Biochemist: This site mixes charged side chains with greasy ones, and a binder must cover it without stranding charges away from water. The target is a DUF4258 domain-containing protein from candidate phyla bacteria, and the binder is a nanobody.

Target sequence: MKFRFTHHAEYRVFIERNISAEAIKETIRTPDTVTALPDGVIKCSKKLEAGMLTVVYCKDKNTYIIITAYFK

Starting nanobody: QVQLQESGGGLVQAGESLRLSCAASGGTSSIGSMGWFRQAPGKEREFVASILWSDGKTYAMDFVKGRFTISRDNSKNTLYLQMNSLKPEDTAVYYCAAAWEEIPVKYPEEYYYWGQGTQVTVSS

Folding the sequences together gives this model.
């Protein structure tokens, strides 16, 4: 699973929100819920030990482009 | 595709009030939060206030607390900003913005949908 982030999203997700790449991969791979958003964007959520993680992404061929991720 | 349209801007005297509205249309079920930003000439776009769409919890900058109130009407998909005790320093273009995140969002790049802006001018 190949990732990249939009603009400053990497800093917000990894540093400010302390979310790991492993948590993002797990949420995308085996989500509890999935919602299709406009413009080919996907919002998925999974209950993890740390809480309910939500990941918003779009897919460009073989790459997952992470727009944002957050715990609620 | 979500579309946002602001209204309610104008010219007022210091100490007066204005109410801004922002009507959302299109794929609005994707909205997790909405907010107001403002941009004065020569300055960066500045966060004013935001509201979580599901529970109505609000966040506002200290410089507007007690004067500005953000609110929503879910039945009309409309965001409001009540601006009281206006000061000349509140003069700016006010932008409505929407994000998918269901958490407090202060950064412009986390808002994916934007209105065209409405001018608020406060004279002394």
């Amino acid at each position: 699973m190949k990732f990249r982030f939009t603009h400053h999203a990497e800093y917000r997700v990894f540093i400010e929100r302390n979310i790991s790449a492993e948590a993002i991969k797990e949420t995308i791979r085996t989500p509890d819920t999935v919602t299709a958003l406009p413009d080919g964007v996907i919002k998925c959520s999974k209950k993890l030990e740390a809480g309910m993680l939500t990941v918003v992404y779009c897919k460009d061929k073989n790459t997952y482009i992470i727009i944002t991720a957050y715990f609620k | 595709q979500v579309q946002l349209q602001e209204s309610g801007g104008g010219l007022v005297q210091a100490g007066e009030s204005l109410r801004l509205s922002c009507a959302a249309s299109g794929g609005t079920s994707s909205i997790g939060s909405m907010g107001w930003f403002r941009q004065a000439p020569g300055k960066e776009r500045e966060f004013v206030a935001s509201i979580l769409w599901s529970d109505g919890k609000t966040y506002a900058m200290d410089f507007v607390k007690g004067r500005f109130t953000i609110s929503r009407d879910n039945s009309k998909n409309t965001l409001y900003l009540q601006m009281n005790s206006l000061k000349p320093e509140d003069t700016a273009v006010y932008y409505c913005a929407a994000a998918w995140e269901e958490i407090p969002v202060k950064y412009p790049e986390e808002y994916y949908y934007w209105g065209q802006g409405t001018q608020v001018t406060v004279s002394s």

Structural biologist: All structures here are computed, and every verdict on binding is a prediction from a modeled interface. Numbering is sequential along each chain. Swaps are always in the nanobody, and each step is compared with the template, the best design so far. The starting design has no reliable docked position.

Biochemist: What comes of Ser30→Tyr in CDR1 with Glu102→Leu in CDR3?

Structural biologist: The pair ranks worse. It adds bulk and removes a charge, but neither version docks convincingly, so contacts cannot explain why.

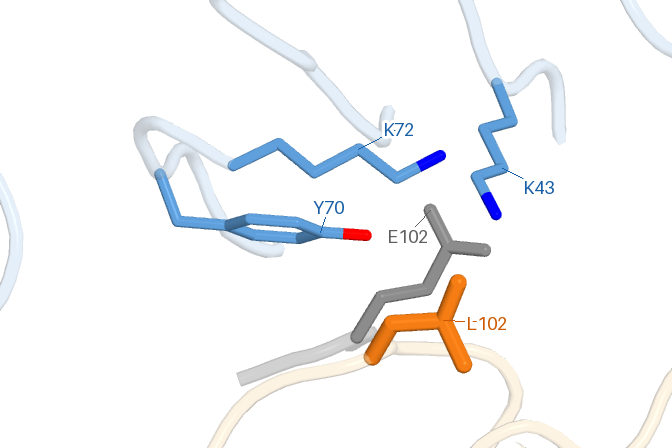
Glu102→Leu with target Lys43, Tyr70 and Lys72; the old side chain is gray, the new one orange and the target's residues blue. Dashes in these pictures mark polar contacts in a single prediction; the discussion ignores those that don't recur across predictions.

Biochemist: And Glu110→Asp in CDR3?

Structural biologist: It ranks about the same. The acid is one carbon shorter, and the placement stays uncertain.

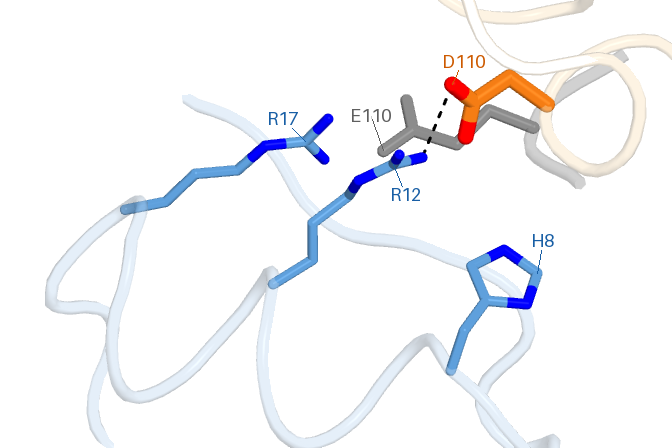
Glu110→Asp with target His8, Arg12 and Arg17.

Biochemist: How about Glu102→Gly with Glu109→Asp, also in CDR3?

Structural biologist: The calculation disfavors them. Glycine might loosen the loop, but there is no dependable pose to check that against.

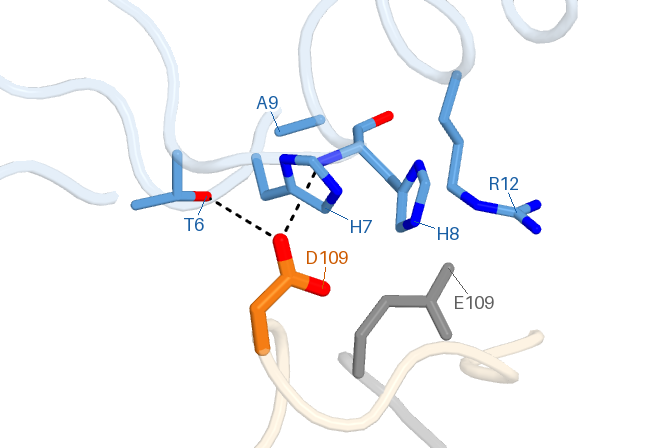
Glu109→Asp with target Thr6, His8 and Arg12.

Biochemist: Glu101→Ala in that loop, together with Glu110→Asp?

Structural biologist: Predicted binding is essentially unchanged. With docking unresolved, that says little about either acid, and the starting design remains the template.

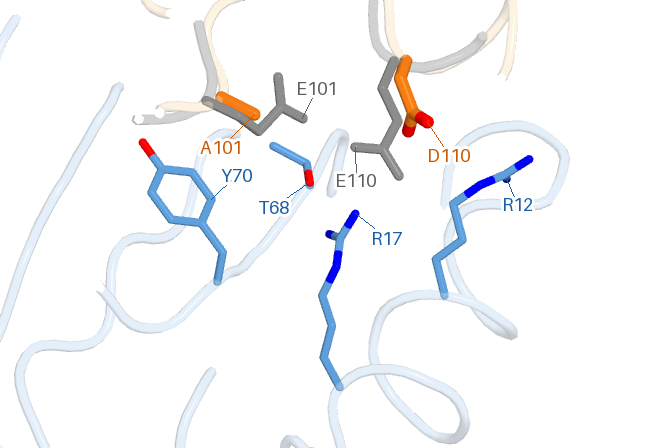
Glu101→Ala and Glu110→Asp with target Arg12, Arg17, Thr68 and Tyr70.

Biochemist: What does Tyr113→His, at the end of CDR3, do?

Structural biologist: It ranks far better and becomes the template. The nanobody now docks in a credible pose, yet His113 makes no consistent contact with the target. The effect may be indirect, perhaps through the loop's shape.

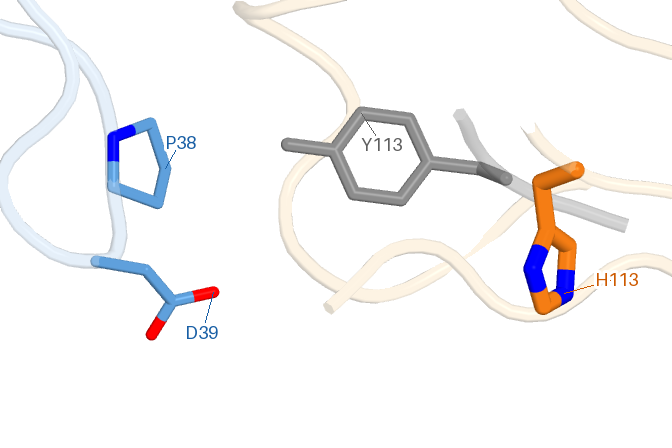
Tyr113→His with target Pro38 and Asp39.

Biochemist: Next, Ser30→Gly with Ile103→Pro in CDR3?

Structural biologist: Predicted binding is far weaker, and the pose becomes unreliable. Ser30 only grazes target Leu37, whereas Ile103 rests against target Tyr70 and Lys72. Proline could disrupt that packing, though the glycine may share the blame.

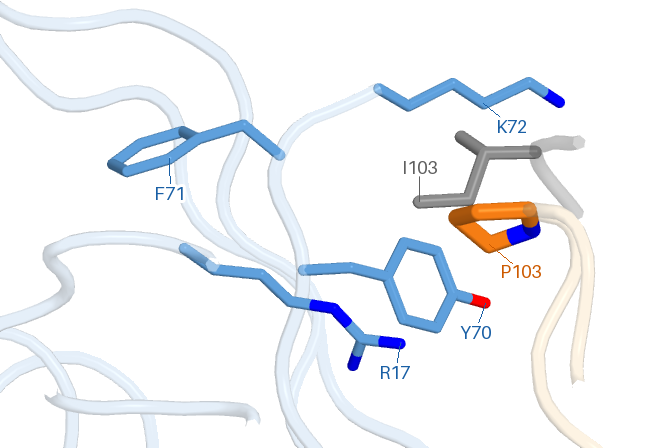
Ile103→Pro with target Arg17, Tyr70 and Lys72.

Biochemist: And Glu102→Asp with Glu109→Leu?

Structural biologist: These are favored, and both enter the template. Glu102 forms a salt bridge with target Lys43; the shorter Asp102 pairs with target Lys72 instead. It still packs against target Tyr70 and Lys72 and adds backbone hydrogen bonds with them. Leu109 keeps the backbone hydrogen bond to target Arg12 and adds nonpolar contact with target His8. The nanobody's Ser54, in CDR2, also gains a hydrogen bond to that Lys72. Either swap could account for the gain.

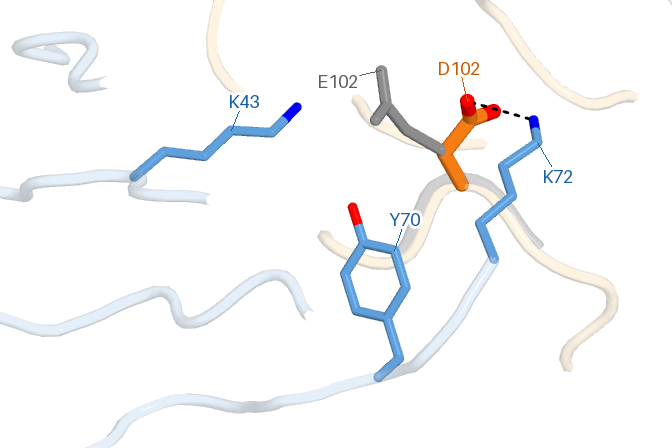
Glu102→Asp with target Lys43, Tyr70 and Lys72.

Biochemist: What about Ser30→Thr with Asp102→Asn?

Structural biologist: That ranks far worse, with no trustworthy pose left. Asparagine has aspartate's shape but lacks the charge for the salt bridge to target Lys72. That is a plausible cause, although the threonine, by target Leu37, arrives with it.

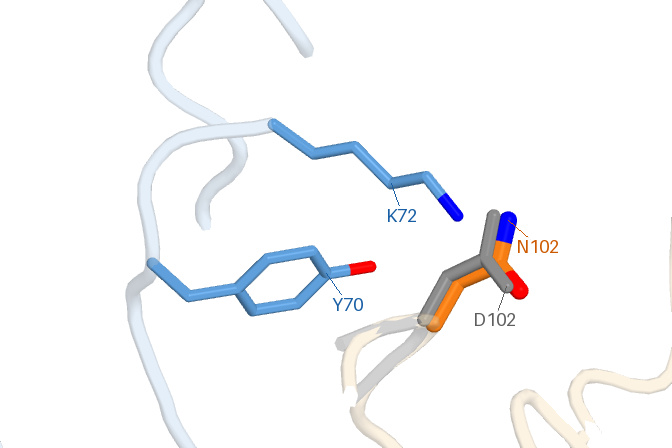
Asp102→Asn with target Tyr70 and Lys72.

Biochemist: Suppose Glu101→Met comes with Asp102→Glu?

Structural biologist: The calculation strongly disfavors the combination. Glu101 forms salt bridges with target Arg12 and Arg17 and a hydrogen bond with target Thr68; methionine keeps only packing, against target Thr68 and Tyr70. Glu102 returns to target Lys43, giving up the salt bridge to target Lys72. Contacts shift elsewhere too, with the nanobody's Leu109 leaving target His8. Lost charge pairing probably matters, but the swaps cannot be separated.

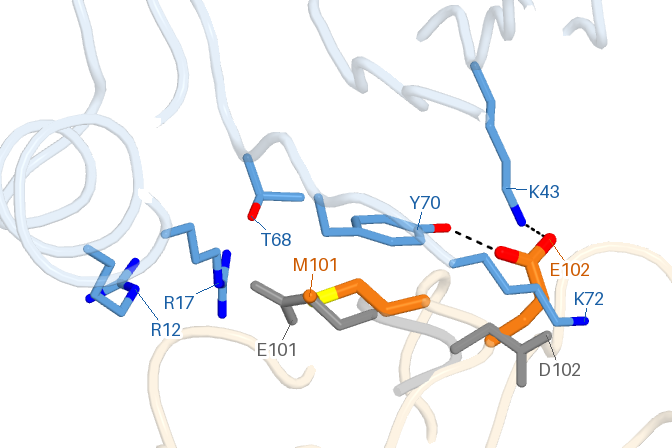
Glu101→Met and Asp102→Glu with target Arg12, Arg17, Lys43, Thr68, Tyr70 and Lys72.

Biochemist: And Ile103→Val alone?

Structural biologist: Predicted binding is weaker. Valine still touches target Tyr70 and Lys72, but the nanobody's Glu101 loses its salt bridge to target Arg12. Isoleucine's extra carbon may help seat the surrounding loop.

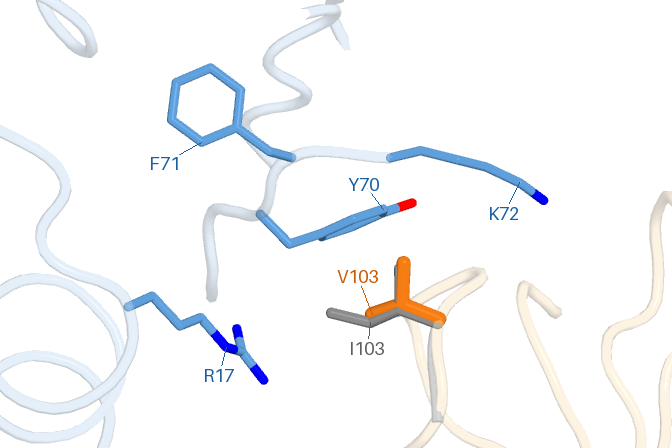
Ile103→Val with target Arg17, Tyr70 and Lys72.

Biochemist: How do Glu101→Ala and Leu109→Ala fare?

Structural biologist: They rank far worse. Ala101 retains contact with target Tyr70 but forfeits the arginine salt bridges and the hydrogen bond to target Thr68. Ala109 leaves target His8 and just brushes target Arg12. Contacts gained elsewhere apparently fail to compensate. Ala101 appeared earlier in a neutral step, but that template had no settled interface to lose.

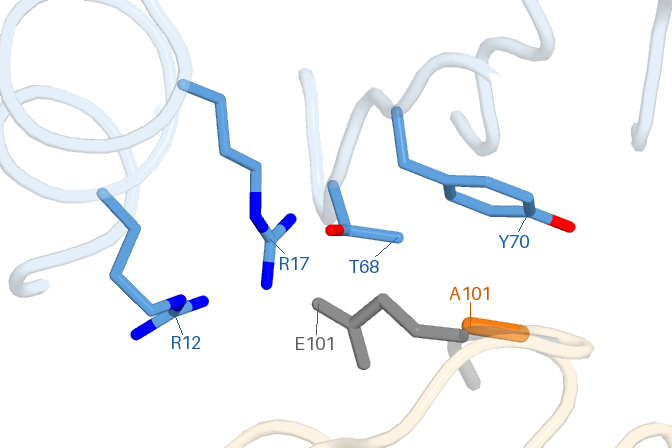
Glu101→Ala with target Arg12, Arg17, Thr68 and Tyr70.

Biochemist: What happens with Glu110→Pro?

Structural biologist: Predicted binding is much weaker, and the docking turns uncertain. Glu110 lies against target Arg12 and pairs with target Arg17, though it sits close to the like charge of target Glu16. Proline removes the acid and constrains the backbone, and either change could outweigh relief of that repulsion.

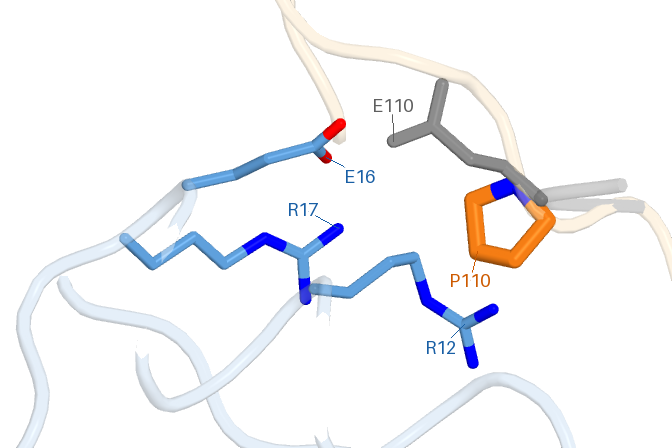
Glu110→Pro laid onto the template's pose, with target Arg12, Glu16 and Arg17.

Biochemist: And Trp100→Tyr in CDR3?

Structural biologist: It is favored and carried forward. Tryptophan sits on target Val41, Val56, Ile67 and Thr68. Tyrosine keeps the valines and isoleucine but trades Thr68 for target Leu37, so the smaller ring may fit this hydrophobic patch better. The nanobody's Glu110 is also no longer close to target Glu16, although its Asp102 loses packing on target Tyr70.

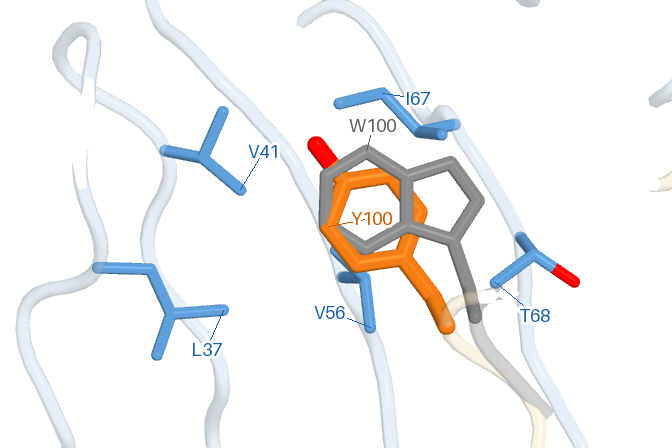
Trp100→Tyr with target Leu37, Val41, Val56, Ile67 and Thr68.

Biochemist: What about Glu101→Asp with Glu110→Asp?

Structural biologist: Predicted binding is stronger, and both join the template. In the outgoing template, both glutamates pair with target Arg17. Asp101 now bridges target Arg12 and Arg17 and keeps the hydrogen bond to target Thr68, while Asp110 pairs with that Arg12. The nanobody's Asp102 regains its packing on target Tyr70. Shorter acids may share the arginines more effectively, but neither swap is tested alone in a docked design.

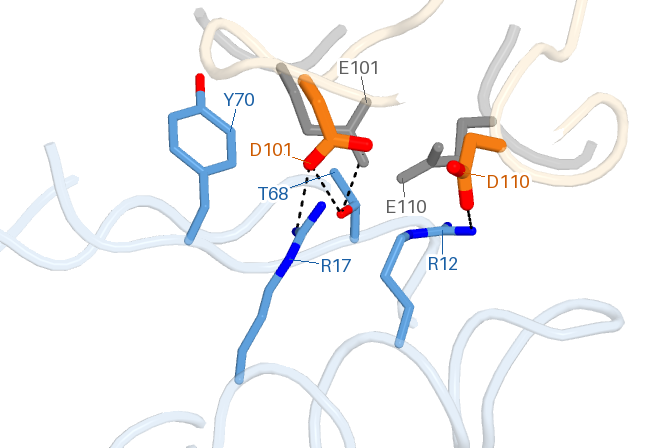
Glu101→Asp and Glu110→Asp with target Arg12, Arg17, Thr68 and Tyr70.

Biochemist: Then Tyr100→Phe with Asp102→Ser?

Structural biologist: The pair ranks worse. Phenylalanine covers the same hydrophobic residues as tyrosine. Serine hydrogen-bonds to target Tyr70 but cannot keep the salt bridge to target Lys72. The missing charge is the likelier cause, though tyrosine's hydroxyl could matter too.

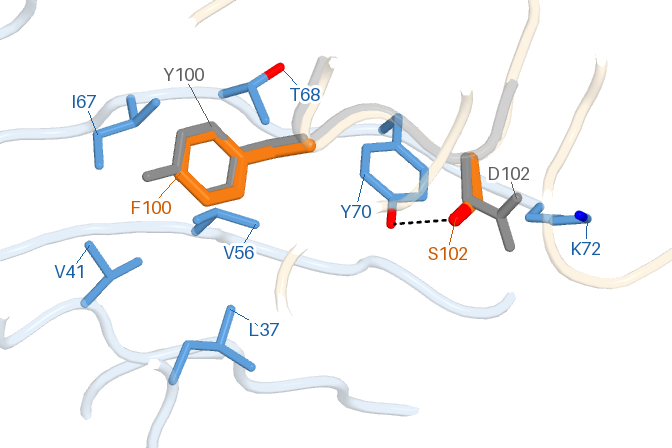
Tyr100→Phe and Asp102→Ser with target Leu37, Val41, Val56, Ile67, Tyr70 and Lys72.

Biochemist: And Ser29→Arg in CDR1 with Asp110→Ser?

Structural biologist: The calculation disfavors them. Ser29 skims target Leu37 and Pro38, while arginine reaches the backbone of target Ala36 with a hydrogen bond. Ser110 reduces the salt bridge with target Arg12 to a hydrogen bond, and the nanobody's Asp101 loses its bridge to that arginine too. The new bond seemingly does not repay those losses.

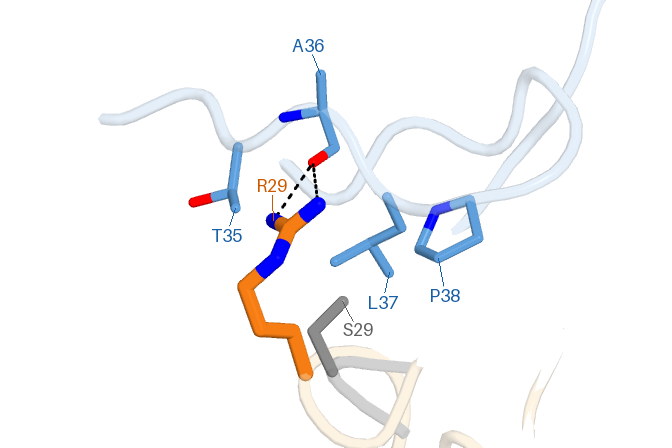
Ser29→Arg with target Thr35, Ala36, Leu37 and Pro38.

Biochemist: Which design is best overall?

Structural biologist: The one carrying Trp100→Tyr, Glu101→Asp, Glu102→Asp, Glu109→Leu, Glu110→Asp and Tyr113→His. It ranks far better than the start, and its interface is predicted with confidence.

Final nanobody: QVQLQESGGGLVQAGESLRLSCAASGGTSSIGSMGWFRQAPGKEREFVASILWSDGKTYAMDFVKGRFTISRDNSKNTLYLQMNSLKPEDTAVYYCAAAYDDIPVKYPLDYYHWGQGTQVTVSS

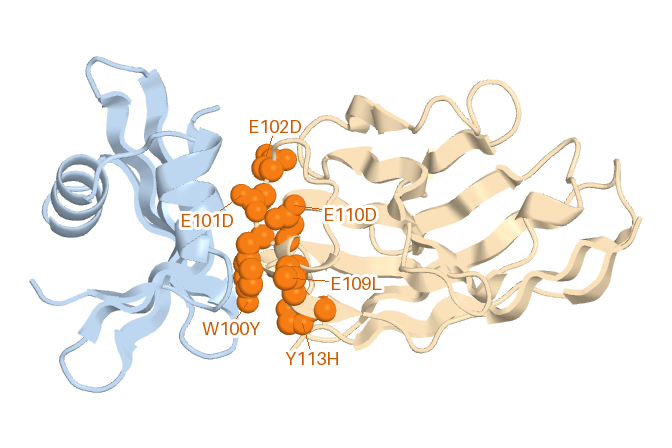
The whole final complex, with the target pale blue, the nanobody pale orange and side chains that differ from the start as orange spheres.

Biochemist: So what does this target want from a binder?

Structural biologist: The predictions favor a CDR3 with short acids beside hydrophobic anchors. Aspartates at 101 and 110 engage the target's helical arginines, Arg12 and Arg17, and one at 102 meets target Lys72, supported by Ser54 and Asp55 of CDR2. Tyrosine at 100 covers target Leu37, Val41, Val56 and Ile67. Isoleucine at 103 lies against target Arg17, Tyr70 and Lys72, and leucine at 109 against target His8. The nanobody's unchanged Tyr112 hydrogen-bonds to target Thr6, Arg12 and the Ile67 backbone, and histidine is favored over tyrosine at 113 for reasons the contacts leave open.

The predictions argue against shrinking Ile103, placing proline at 103 or 110, and neutralizing the acids at 101, 102 or 110 in a docked design, though much of that evidence comes from paired swaps.